The target is the putative glycosyltransferase EpsJ from Lacticaseibacillus paracasei.

Target sequence: MKETMPYEKKLILENADVSESDKKPIISIIVPFYNASLTLDRLLESIRKQTFPKFEVIGIDDGSVDDSSSVFKRFRERDPRFVLLRQDNKGQSAARSAGLKIARGNFVTFADADDFVDARWLSLLHTTITKYNADISMCAFYNYSPENHRYYPSRFPSKNVVWDKKSAMSAWLTDEEFKSFLWNKLFKKTVLDRIDMSPDFNFMEDVYINGQALQFAEVIASCQEVGYYYVINPQSKMHSSFLDQDAKAFYFLTDFIKVASNEQNLQDFGQIRTIKIAMATVERMKKNDLPKNKKLIFEVYKQVKSLSPVAFNYFKGPTQFFLFWIKLTGEVFLPLKLRRKIVVFRDYFVARRIG

Starting minibinder sequence: MKFMSDEGMNEEEKRLWRQLKRAMRKVLRDARKSGGKVSKKDMRKVADLWEELHDSLEKNGKMELGWRVFEDVHQFLKELIKLQ

The predicted pose of the binder on its target:
């Protein structure tokens, strides 16, 4: 007995002659990795289990010397959606750029090799981007501590939002409800095709990537559901020396943010973001770094001194106190190092009260 | 300006707190006399004393005291801002 719906519709369903064997994926997932043999299997298994089926995984082996490639190849052997490329060790930005060049999906996302994803990660992102005809979609994420097996929420919009360009850029400039992570976002490929994915600095390159993407996006939408798990690694991050490229990142991002925020009449938000970048940059420095970075320190002072009342008053508690200290005295390094110490102490105190 | 008591501090912390309070009072007094002028050297002394006290309180697990010291230093800065 045939279905009573229009015959043409029934024939299409019965004759599913749209072969899946050479189908273009809807989503390309770019996964750069380097010496990730201990964590990569967990990520790839969580991706293989996605409820959204029409994707490809582009693994970019950035010159691993451990078993990372072998781990990825085992997935590739069992699942044709997995594609492996290898390059000499050029860093995460170069690997992402290489992956984007071969991505076939209409939409692109990213994943870090030491993380894992919810089974609905792609469906949450894809449903959100298609529902609102957005250029970028976002999902919520948790921080996961393997030490104590606990999940910690991160800053994210408390309700689903649909932003126009200006609203999304203001959120990006405050770094509160729009974090510059790539992996909790789905981008139209056409947006990413228009930007520089591999700046010649490694510190805060994702700020630049998102700022550029927002310049070519008109609609940005969010989903409150958790799709991604960032794995806390106490050993990762920031035991490296302060490099010339870190100072270069500061100057480059300061100029980029000034132009981008002015174009949207968000000058106060641009100042806020510049101060956040300045604080993050100086936090990486040690006293030994000061003699050759006097120009950077003076530029930070100038940025603080030039803050509008609106931008200055955005900062609260310890941060506003230390910014005023800088304005009064011209001292930059000591106040910002003290600020970091106090903020860490406050966060410990608040966490214990909540716990 | 009125500061919290040193109840709960050890002898070295009490010494640092007394010195910090003196340094903050000097900055406020000089700012009042000068119509708001603030010495870089004197503010560095405030910062150095505060950091040393904070580190001792943190090391000794005295988190509530550390937070209350911060509140007093924050109030000091608010008073200094009014003089600008």
């Amino acid at each position: 007995m045939k279905e009573t719906m229009p015959y043409e519709k029934k024939l299409i369903l019965e004759n599913a002659d749209v072969s899946e064997s050479d189908k273009k994926p809807i989503i390309s997932i770019i996964v750069p990795f380097y010496n990730a043999s201990l964590t990569l299997d967990r990520l790839l298994e969580s991706i293989r289990k996605q409820t959204f089926p029409k994707f490809e995984v582009i693994g970019i082996d950035d010159g691993s010397v451990d078993d990372s490639s072998s781990v990825f190849k085992r997935f590739r052997e069992r699942d044709p959606r997995f594609v492996l490329l290898r390059q000499d060790n050029k860093g995460q930005s170069a690997a992402r750029s290489a992956g984007l060049k071969i991505a076939r999906g209409n939409f692109v996302t990213f994943a870090d090799a030491d993380d894992f994803v919810d089974a609905r990660w792609l469906s949450l992102l894809h449903t959100t981007i298609t529902k609102y005809n957005a250029d970028i979609s976002m999902c919520a994420f948790y921080n996961y501590s393997p030490e104590n097996h606990r999940y910690y929420p991160s800053r994210f919009p408390s309700k689903n939002v649909v932003w126009d360009k200006k609203s999304a850029m203001s959120a990006w400039l405050t770094d509160e409800e729009f974090k510059s992570f790539l992996w909790n976002k789905l981008f139209k490929k056409t947006v990413l095709d228009r930007i520089d994915m591999s700046p010649d600095f490694n510190f805060m390159e994702d700020v630049y990537i998102n700022g550029q993407a927002l310049q070519f996006a008109e609609v940005i939408a969010s989903c409150q559901e958790v799709g991604y798990y960032y794995v806390i690694n106490p050993q990762s991050k920031m035991h490296s020396s302060f490099l010339d490229q870190d100072a270069k990142a500061f100057y480059f991002l300061t100029d980029f943010i000034k132009v981008a925020s002015n174009e949207q009449n968000l000058q106060d938000f641009g100042q806020i973001r510049t101060i956040k970048i300045a604080m993050a940059t100086v936090e990486r420095m040690k006293k030994n770094d000061l003699p050759k970075n006097k120009k950077l320190i003076f530029e930070v002072y100038k940025q603080v001194k030039s803050l509008s009342p609106v931008a200055f008053n955005y900062f609260k508690g310890p941060t506003q106190f230390f910014l005023f200290w800088i304005k009064l005295t011209g001292e930059v390094f000591l106040p910002l190092k003290l600020r970091r110490k106090i903020v860490v102490f406050r966060d410990y105190f608040v966490a214990r009260r909540i716990g | 300006m009125k500061f919290m008591s040193d109840e709960g501090m050890n002898e070295e912390e009490k010494r640092l707190w007394r010195q910090l309070k003196r340094a903050m009072r000097k900055v406020l007094r000089d700012a009042r006399k000068s119509g708001g002028k603030v010495s870089k050297k004197d503010m560095r002394k405030v910062a150095d004393l505060w950091e040393e006290l904070h580190d001792s309180l943190e090391k000794n697990g005295k988190m509530e005291l550390g937070w209350r010291v911060f509140e007093d230093v924050h109030q000091f800065l608010k008073e200094l801002i009014k003089l600008q």

Every structure and outcome here is a prediction, and none rests on a binding measurement.

## Step 1: D55E

Q: Asp55, on the binder's second helix, forms a salt bridge with target Lys341. What does D55E, the same charge on a longer side chain, do?

A: It ranks worse, so the starting design remains the current lead. The model cannot place this variant reliably on the target, which leaves no contacts to explain the result.

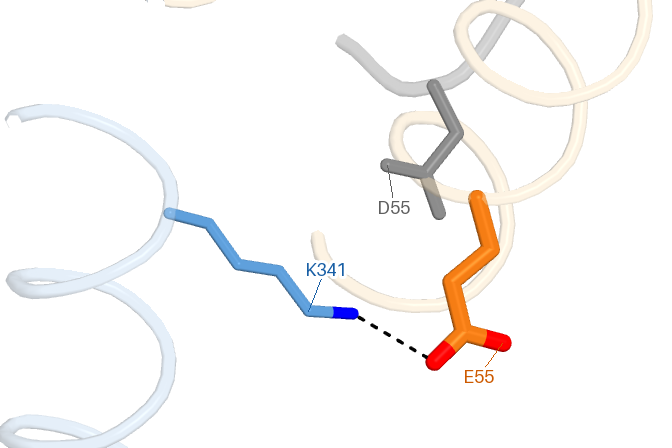
D55E beside target Lys341, with the old side chain in gray, the new one in orange and target residues in blue. Here and below, any dashes link polar atoms that lie close in one sampled model; the text counts only contacts that most of the models share.

## Step 2: H54L

Q: Binder His54, also on helix 2, lies against target Ile342 and Phe345. How does H54L fare?

A: It comes out far ahead in the prediction and becomes the current lead. Leu54 touches only Phe345, and binder Glu51 loses its salt bridge to target Lys341. The gain probably reflects better-matched chemistry, with a nonpolar side chain replacing a polar ring beside phenylalanine.

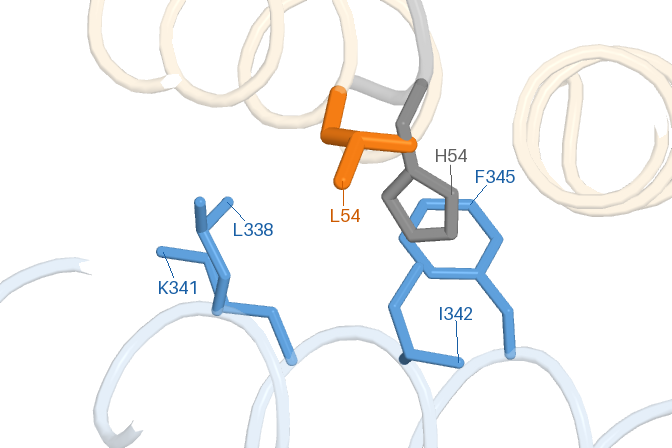
H54L with target Leu338, Lys341, Ile342 and Phe345.

## Step 3: Q84F

Q: Gln84, in the loop that ends the binder, touches target Leu328. What follows from Q84F?

A: The calculation disfavors it, and Gln84 stays. Phe84 meets the same leucine and finds no new partner, so much of its nonpolar ring may be left exposed.

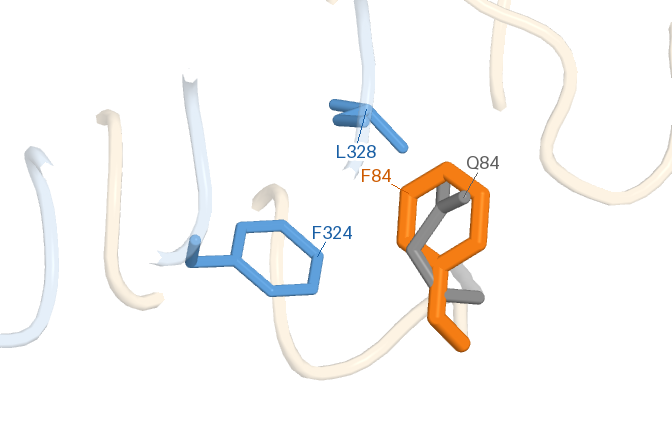
Q84F near target Phe324 and Leu328.

## Step 4: E58R

Q: Binder Glu58, on helix 2, rests against target Phe345. What happens when E58R reverses its charge?

A: The ranking is about level, and the mutation is not kept. Arg58 touches target Val344 as well as Phe345, binder Met63 also reaches Val344, and binder Glu51 regains its salt bridge to target Lys341. Either residue can offer a hydrocarbon stem to the phenylalanine, which may matter more here than the charge.

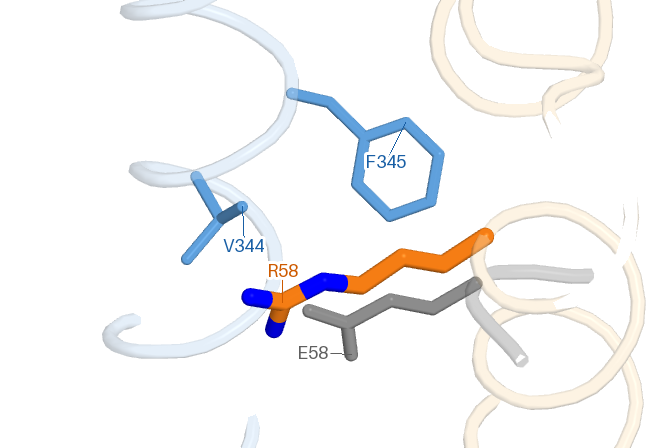
E58R with target Val344 and Phe345.

## Step 5: L80Y

Q: Leu80, on the binder's third helix, contacts target Leu328. How does L80Y compare with the current lead?

A: It comes out behind, so Leu80 is retained. Tyr80 still touches only Leu328, suggesting that the larger ring and its hydroxyl add nothing useful to a simple aliphatic contact.

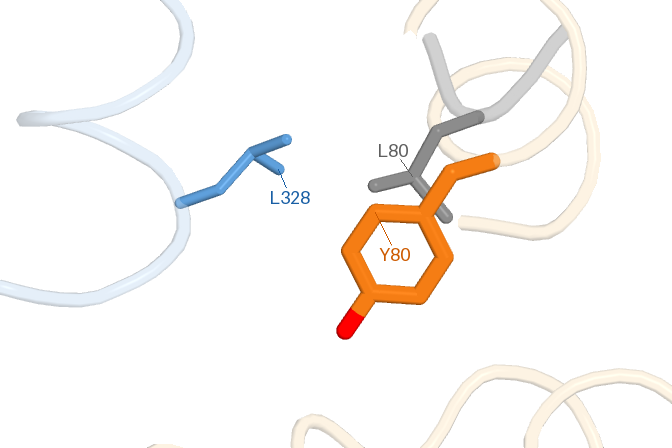
L80Y beside target Leu328.

## Step 6: M43W

Q: Binder Met43, on helix 2, sits against target Trp325 and Thr329. What is the effect of M43W?

A: The variant ranks far worse and is dropped. Trp43 keeps both partners and adds target Leu328, but binder Leu80 loses Leu328 and binder Leu77 loses Trp325. The bulky indole may make its new contact at the expense of helix 3 packing.

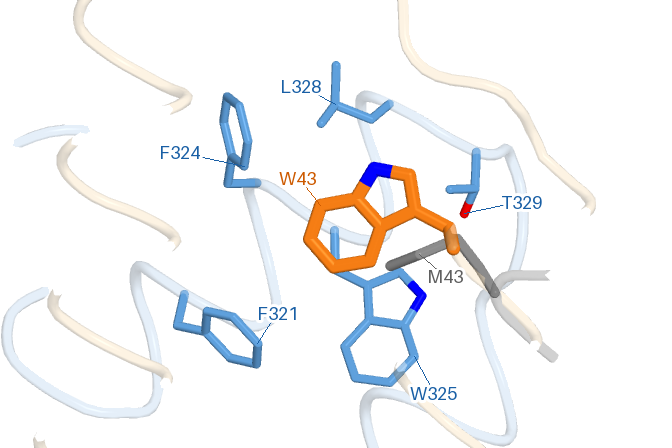
M43W among target Phe321, Phe324, Trp325, Leu328 and Thr329.

## Step 7: I81M

Q: Binder Ile81, late in helix 3, touches target Phe321 and Phe324. Where does I81M rank?

A: It roughly ties with the current lead, which keeps Ile81. Met81 holds both contacts and extends to target Phe312. This aromatic patch appears to accept either shape of medium-sized nonpolar side chain.

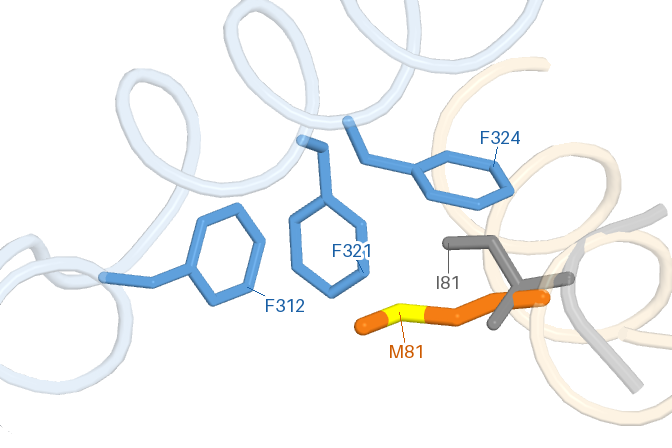
I81M with target Phe312, Phe321 and Phe324.

## Step 8: H74N

Q: Binder His74, on helix 3, leans on target Phe321. What does the calculation make of H74N?

A: It favors the mutation, which joins H54L in the current lead. Asn74 hydrogen-bonds to target Gln320 and touches Phe324 as well as Phe321. Binder Phe70 also gains target Gly317, and the salt bridge from binder Glu51 to target Lys341 returns. A compact amide probably lets the helix settle closer while satisfying a polar partner.

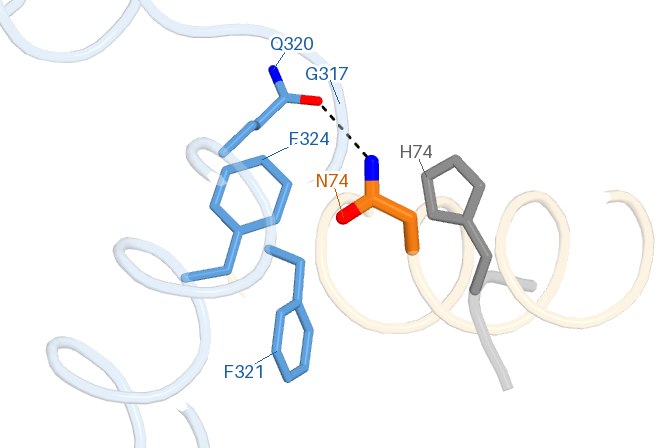
H74N with target Gly317, Gln320, Phe321 and Phe324.

## Step 9: N74Q

Q: Binder Asn74 now bonds to target Gln320 and contacts Phe321 and Phe324. What happens when N74Q lengthens it by a methylene?

A: The design ranks worse, and Asn74 stays. Gln74 retains only Phe321, while binder Phe70 loses target Gly317. Since the amide is unchanged, the likely cause is reach: the longer chain seems to carry it out of hydrogen-bonding position.

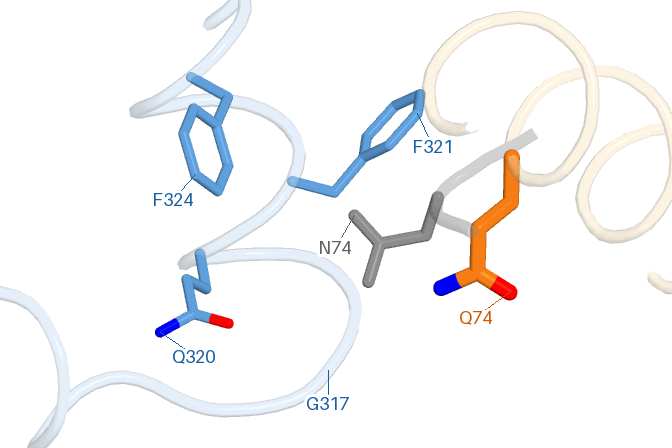
N74Q with target Gly317, Gln320, Phe321 and Phe324.

## Step 10: F70Y

Q: Binder Phe70, on helix 3, nestles among target Gly317, Pro318, Phe321 and Ile342. How does F70Y fare?

A: The prediction puts it behind, so Phe70 is kept. Tyr70 holds Pro318 and Ile342 but loses Gly317 and Phe321. The added hydroxyl gains no hydrogen bond to the target and may displace the ring in this largely nonpolar site.

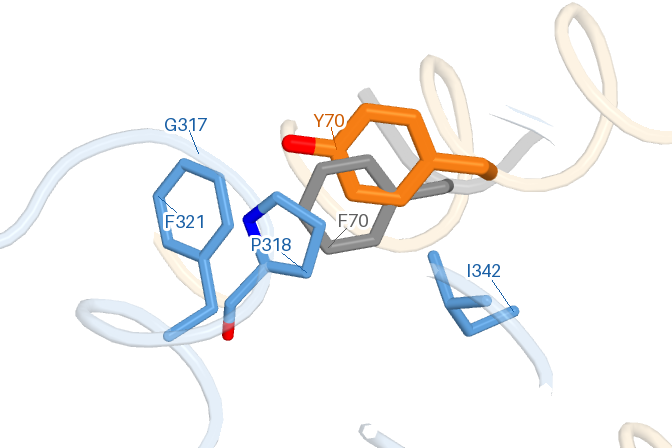
F70Y among target Gly317, Pro318, Phe321 and Ile342.

## Step 11: I81S

Q: In the current lead, binder Ile81 touches target Phe312, Phe324, Lys327 and Leu328. What does I81S do?

A: It is strongly disfavored by the calculation and is set aside. Ser81 reaches only Phe324. Together with the level result for methionine, this suggests that the position needs nonpolar bulk, which a small polar serine cannot supply.

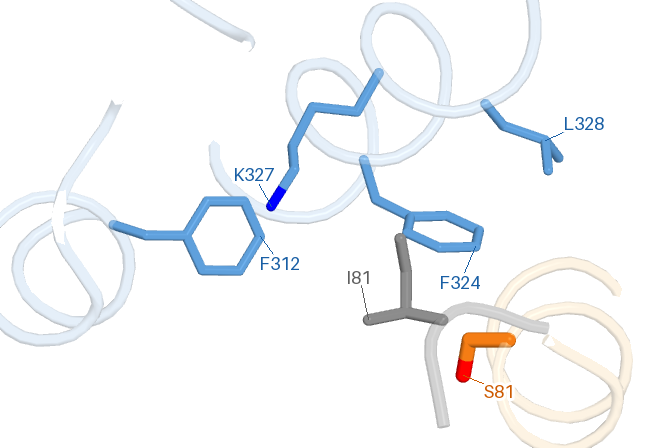
I81S with target Phe312, Phe324, Lys327 and Leu328.

## Step 12: L77Y

Q: Binder Leu77, on helix 3, is surrounded by target Phe321, Phe324, Trp325 and Leu328. Where does L77Y land?

A: It lands far behind in the prediction, and Leu77 remains. Tyr77 keeps the phenylalanines but loses Trp325 and Leu328, and binder Glu51 loses its salt bridges to target Lys337 and Lys341. Although lined with aromatic rings, this hollow seems shaped for something more compact than tyrosine.

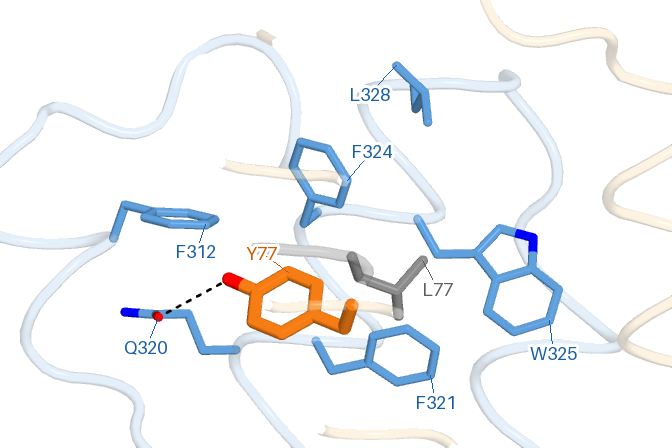
L77Y among target residues including Phe321, Phe324, Trp325 and Leu328.

## Step 13: A47T+G66I+N74I

Q: On binder helix 2, Ala47 touches target Trp325 and Leu334. On helix 3, Gly66 grazes target Phe345, while Asn74 bonds to target Gln320 and contacts Phe321 and Phe324. What comes of A47T+G66I+N74I?

A: The combination ranks far worse, and none of it is kept. Thr47 retains its neighbors and adds a hydrogen bond to Trp325, Ile66 settles against Phe345, and Ile74 keeps only Phe321. Losing the Asn74 hydrogen bond is a plausible contributor, as in step 9, but the blame cannot be assigned to any one mutation.

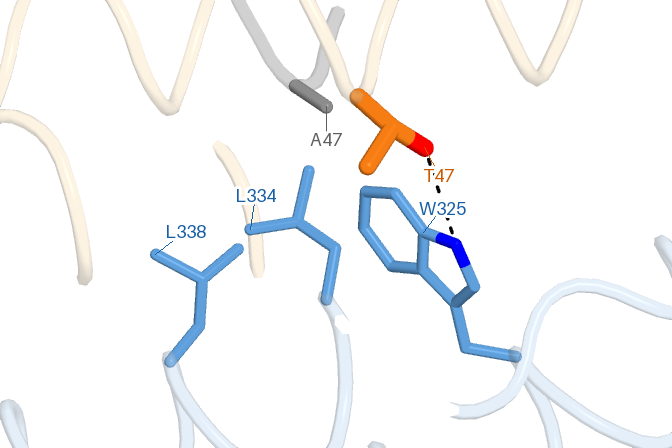
A47T with target Trp325, Leu334 and Leu338.

## Step 14: L54M

Q: Binder Leu54 rests on target Phe345. How does L54M, another nonpolar choice, compare?

A: The calculation strongly disfavors it, so Leu54 stays. Met54 still touches Phe345. Binder Glu51 loses its salt bridges to target Lys337 and Lys341, but the Lys341 bridge also disappears with the favored H54L, so the contacts give no clear explanation. Leucine's branched shape may matter as well as its hydrophobicity.

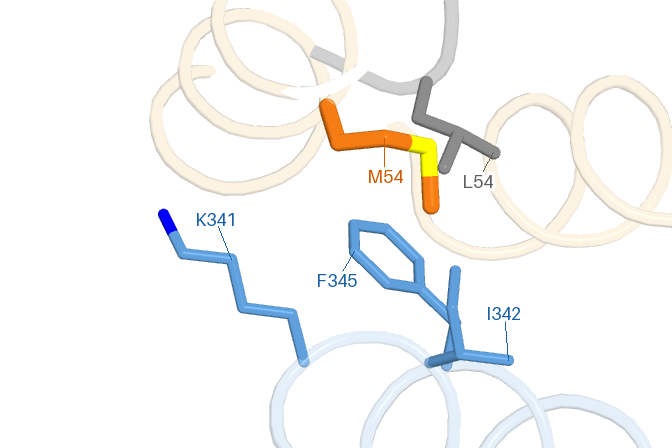
L54M with target Lys341, Ile342 and Phe345.

## Step 15: E64V

Q: Binder Glu64, early in helix 3, touches target Phe349 and forms a salt bridge with target Arg352. What is the effect of E64V?

A: The ranking hardly moves, and the current lead is unchanged. Val64 gives up the salt bridge and only brushes Phe349. That ion pair presumably contributes little, as is common for charges exposed to water.

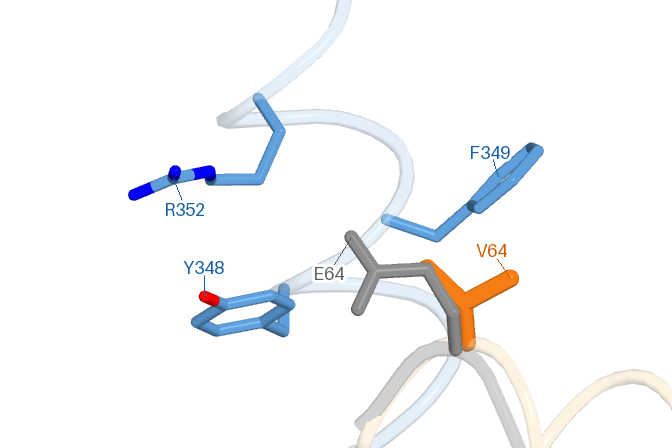
E64V near target Tyr348, Phe349 and Arg352.

## Step 16: M43Y+W50M+E64I

Q: Binder Met43 touches target Trp325 and Thr329, and binder Glu64 engages target Phe349 and Arg352. Binder Trp50, on helix 2, spans target Phe321, Trp325, Leu338 and Ile342. How does M43Y+W50M+E64I fare?

A: It ranks better, and all three mutations enter the current lead. Tyr43 contacts Trp325, Thr329 and target Leu328, Met50 touches only Phe321, and Ile64 lies against Phe349. Tyr43 has the same partners as the disfavored Trp43, but binder Leu80 now keeps its hold on Leu328. The smaller ring, or room freed at position 50, may allow this, though no variant isolates any of these mutations.

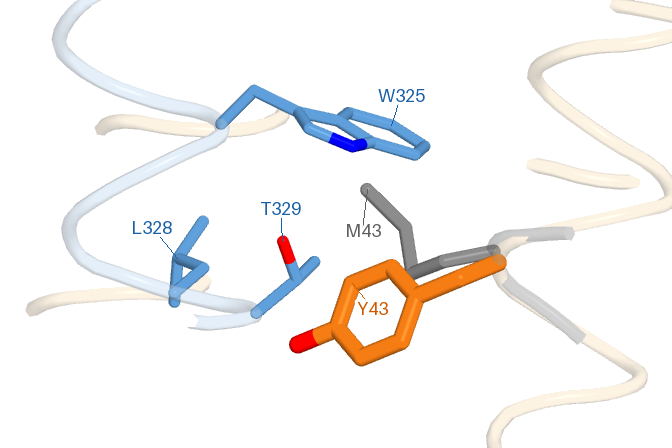
M43Y with target Trp325, Leu328 and Thr329.

## Step 17: F70S

Q: Binder Phe70 now contacts target Gly317, Pro318, Phe321, Ile342 and Phe345. What follows from F70S?

A: The variant comes out far behind and is not kept. Ser70 retains only Ile342, and the binder shifts on the target, with binder Met50 moving from target Phe321 to Trp325 and Leu338. The phenyl ring probably anchors the binder by bridging separate stretches of the target.

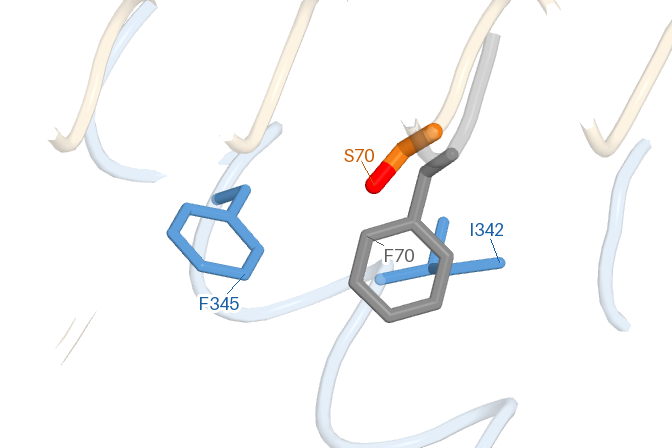
F70S with target Ile342 and Phe345, the old binder superimposed on the new pose.

## What the target asks of a binder

The best design overall is that of step 16, carrying M43Y+W50M+H54L+E64I+N74 in place of His74, that is, the mutations kept from steps 2, 8 and 16. It ranks far better than the start, and its interface is predicted with confidence.

Final sequence: MKFMSDEGMNEEEKRLWRQLKRAMRKVLRDARKSGGKVSKKDYRKVADLMEELLDSLEKNGKMILGWRVFEDVNQFLKELIKLQ

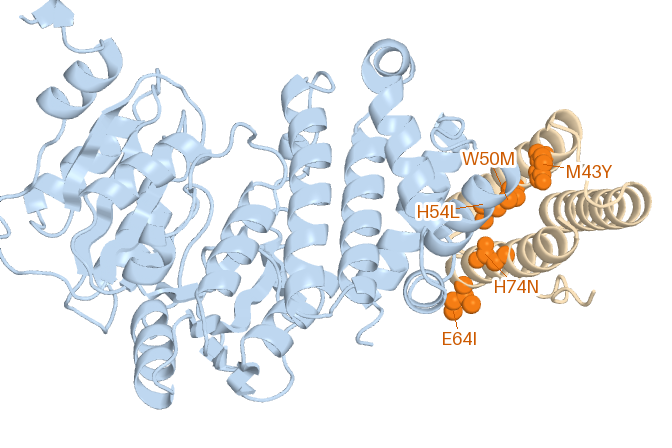
The whole final complex, with the target in pale blue, the binder in pale orange and side chains that differ from the start as orange spheres.

The predictions favor a binder whose second and third helices cover a mostly nonpolar target surface, formed by Phe321, Phe324, Trp325 and Leu328 together with Ile342, Phe345 and Phe349. On binder helix 3, they favor phenylalanine at 70, leucine at 77 and 80, and isoleucine or methionine at 81. At 74 they prefer a short amide, which in the final model hydrogen-bonds to the target backbone at Gly317 and Phe321. On binder helix 2, leucine at 54 is strongly preferred to histidine or methionine. Binder Tyr43, Met50 and Ile64 are supported only as a set.

Charge at binder positions 58 and 64 appears to matter little, although aspartate is favored over glutamate at 55. The calculations argue against shrinking 70 or 81 to serine, lengthening the amide at 74, and placing tyrosine at 70, 77 or 80, tryptophan at 43 or phenylalanine at 84. Across this interface, they favor side chains of closely matched size and shape over added bulk.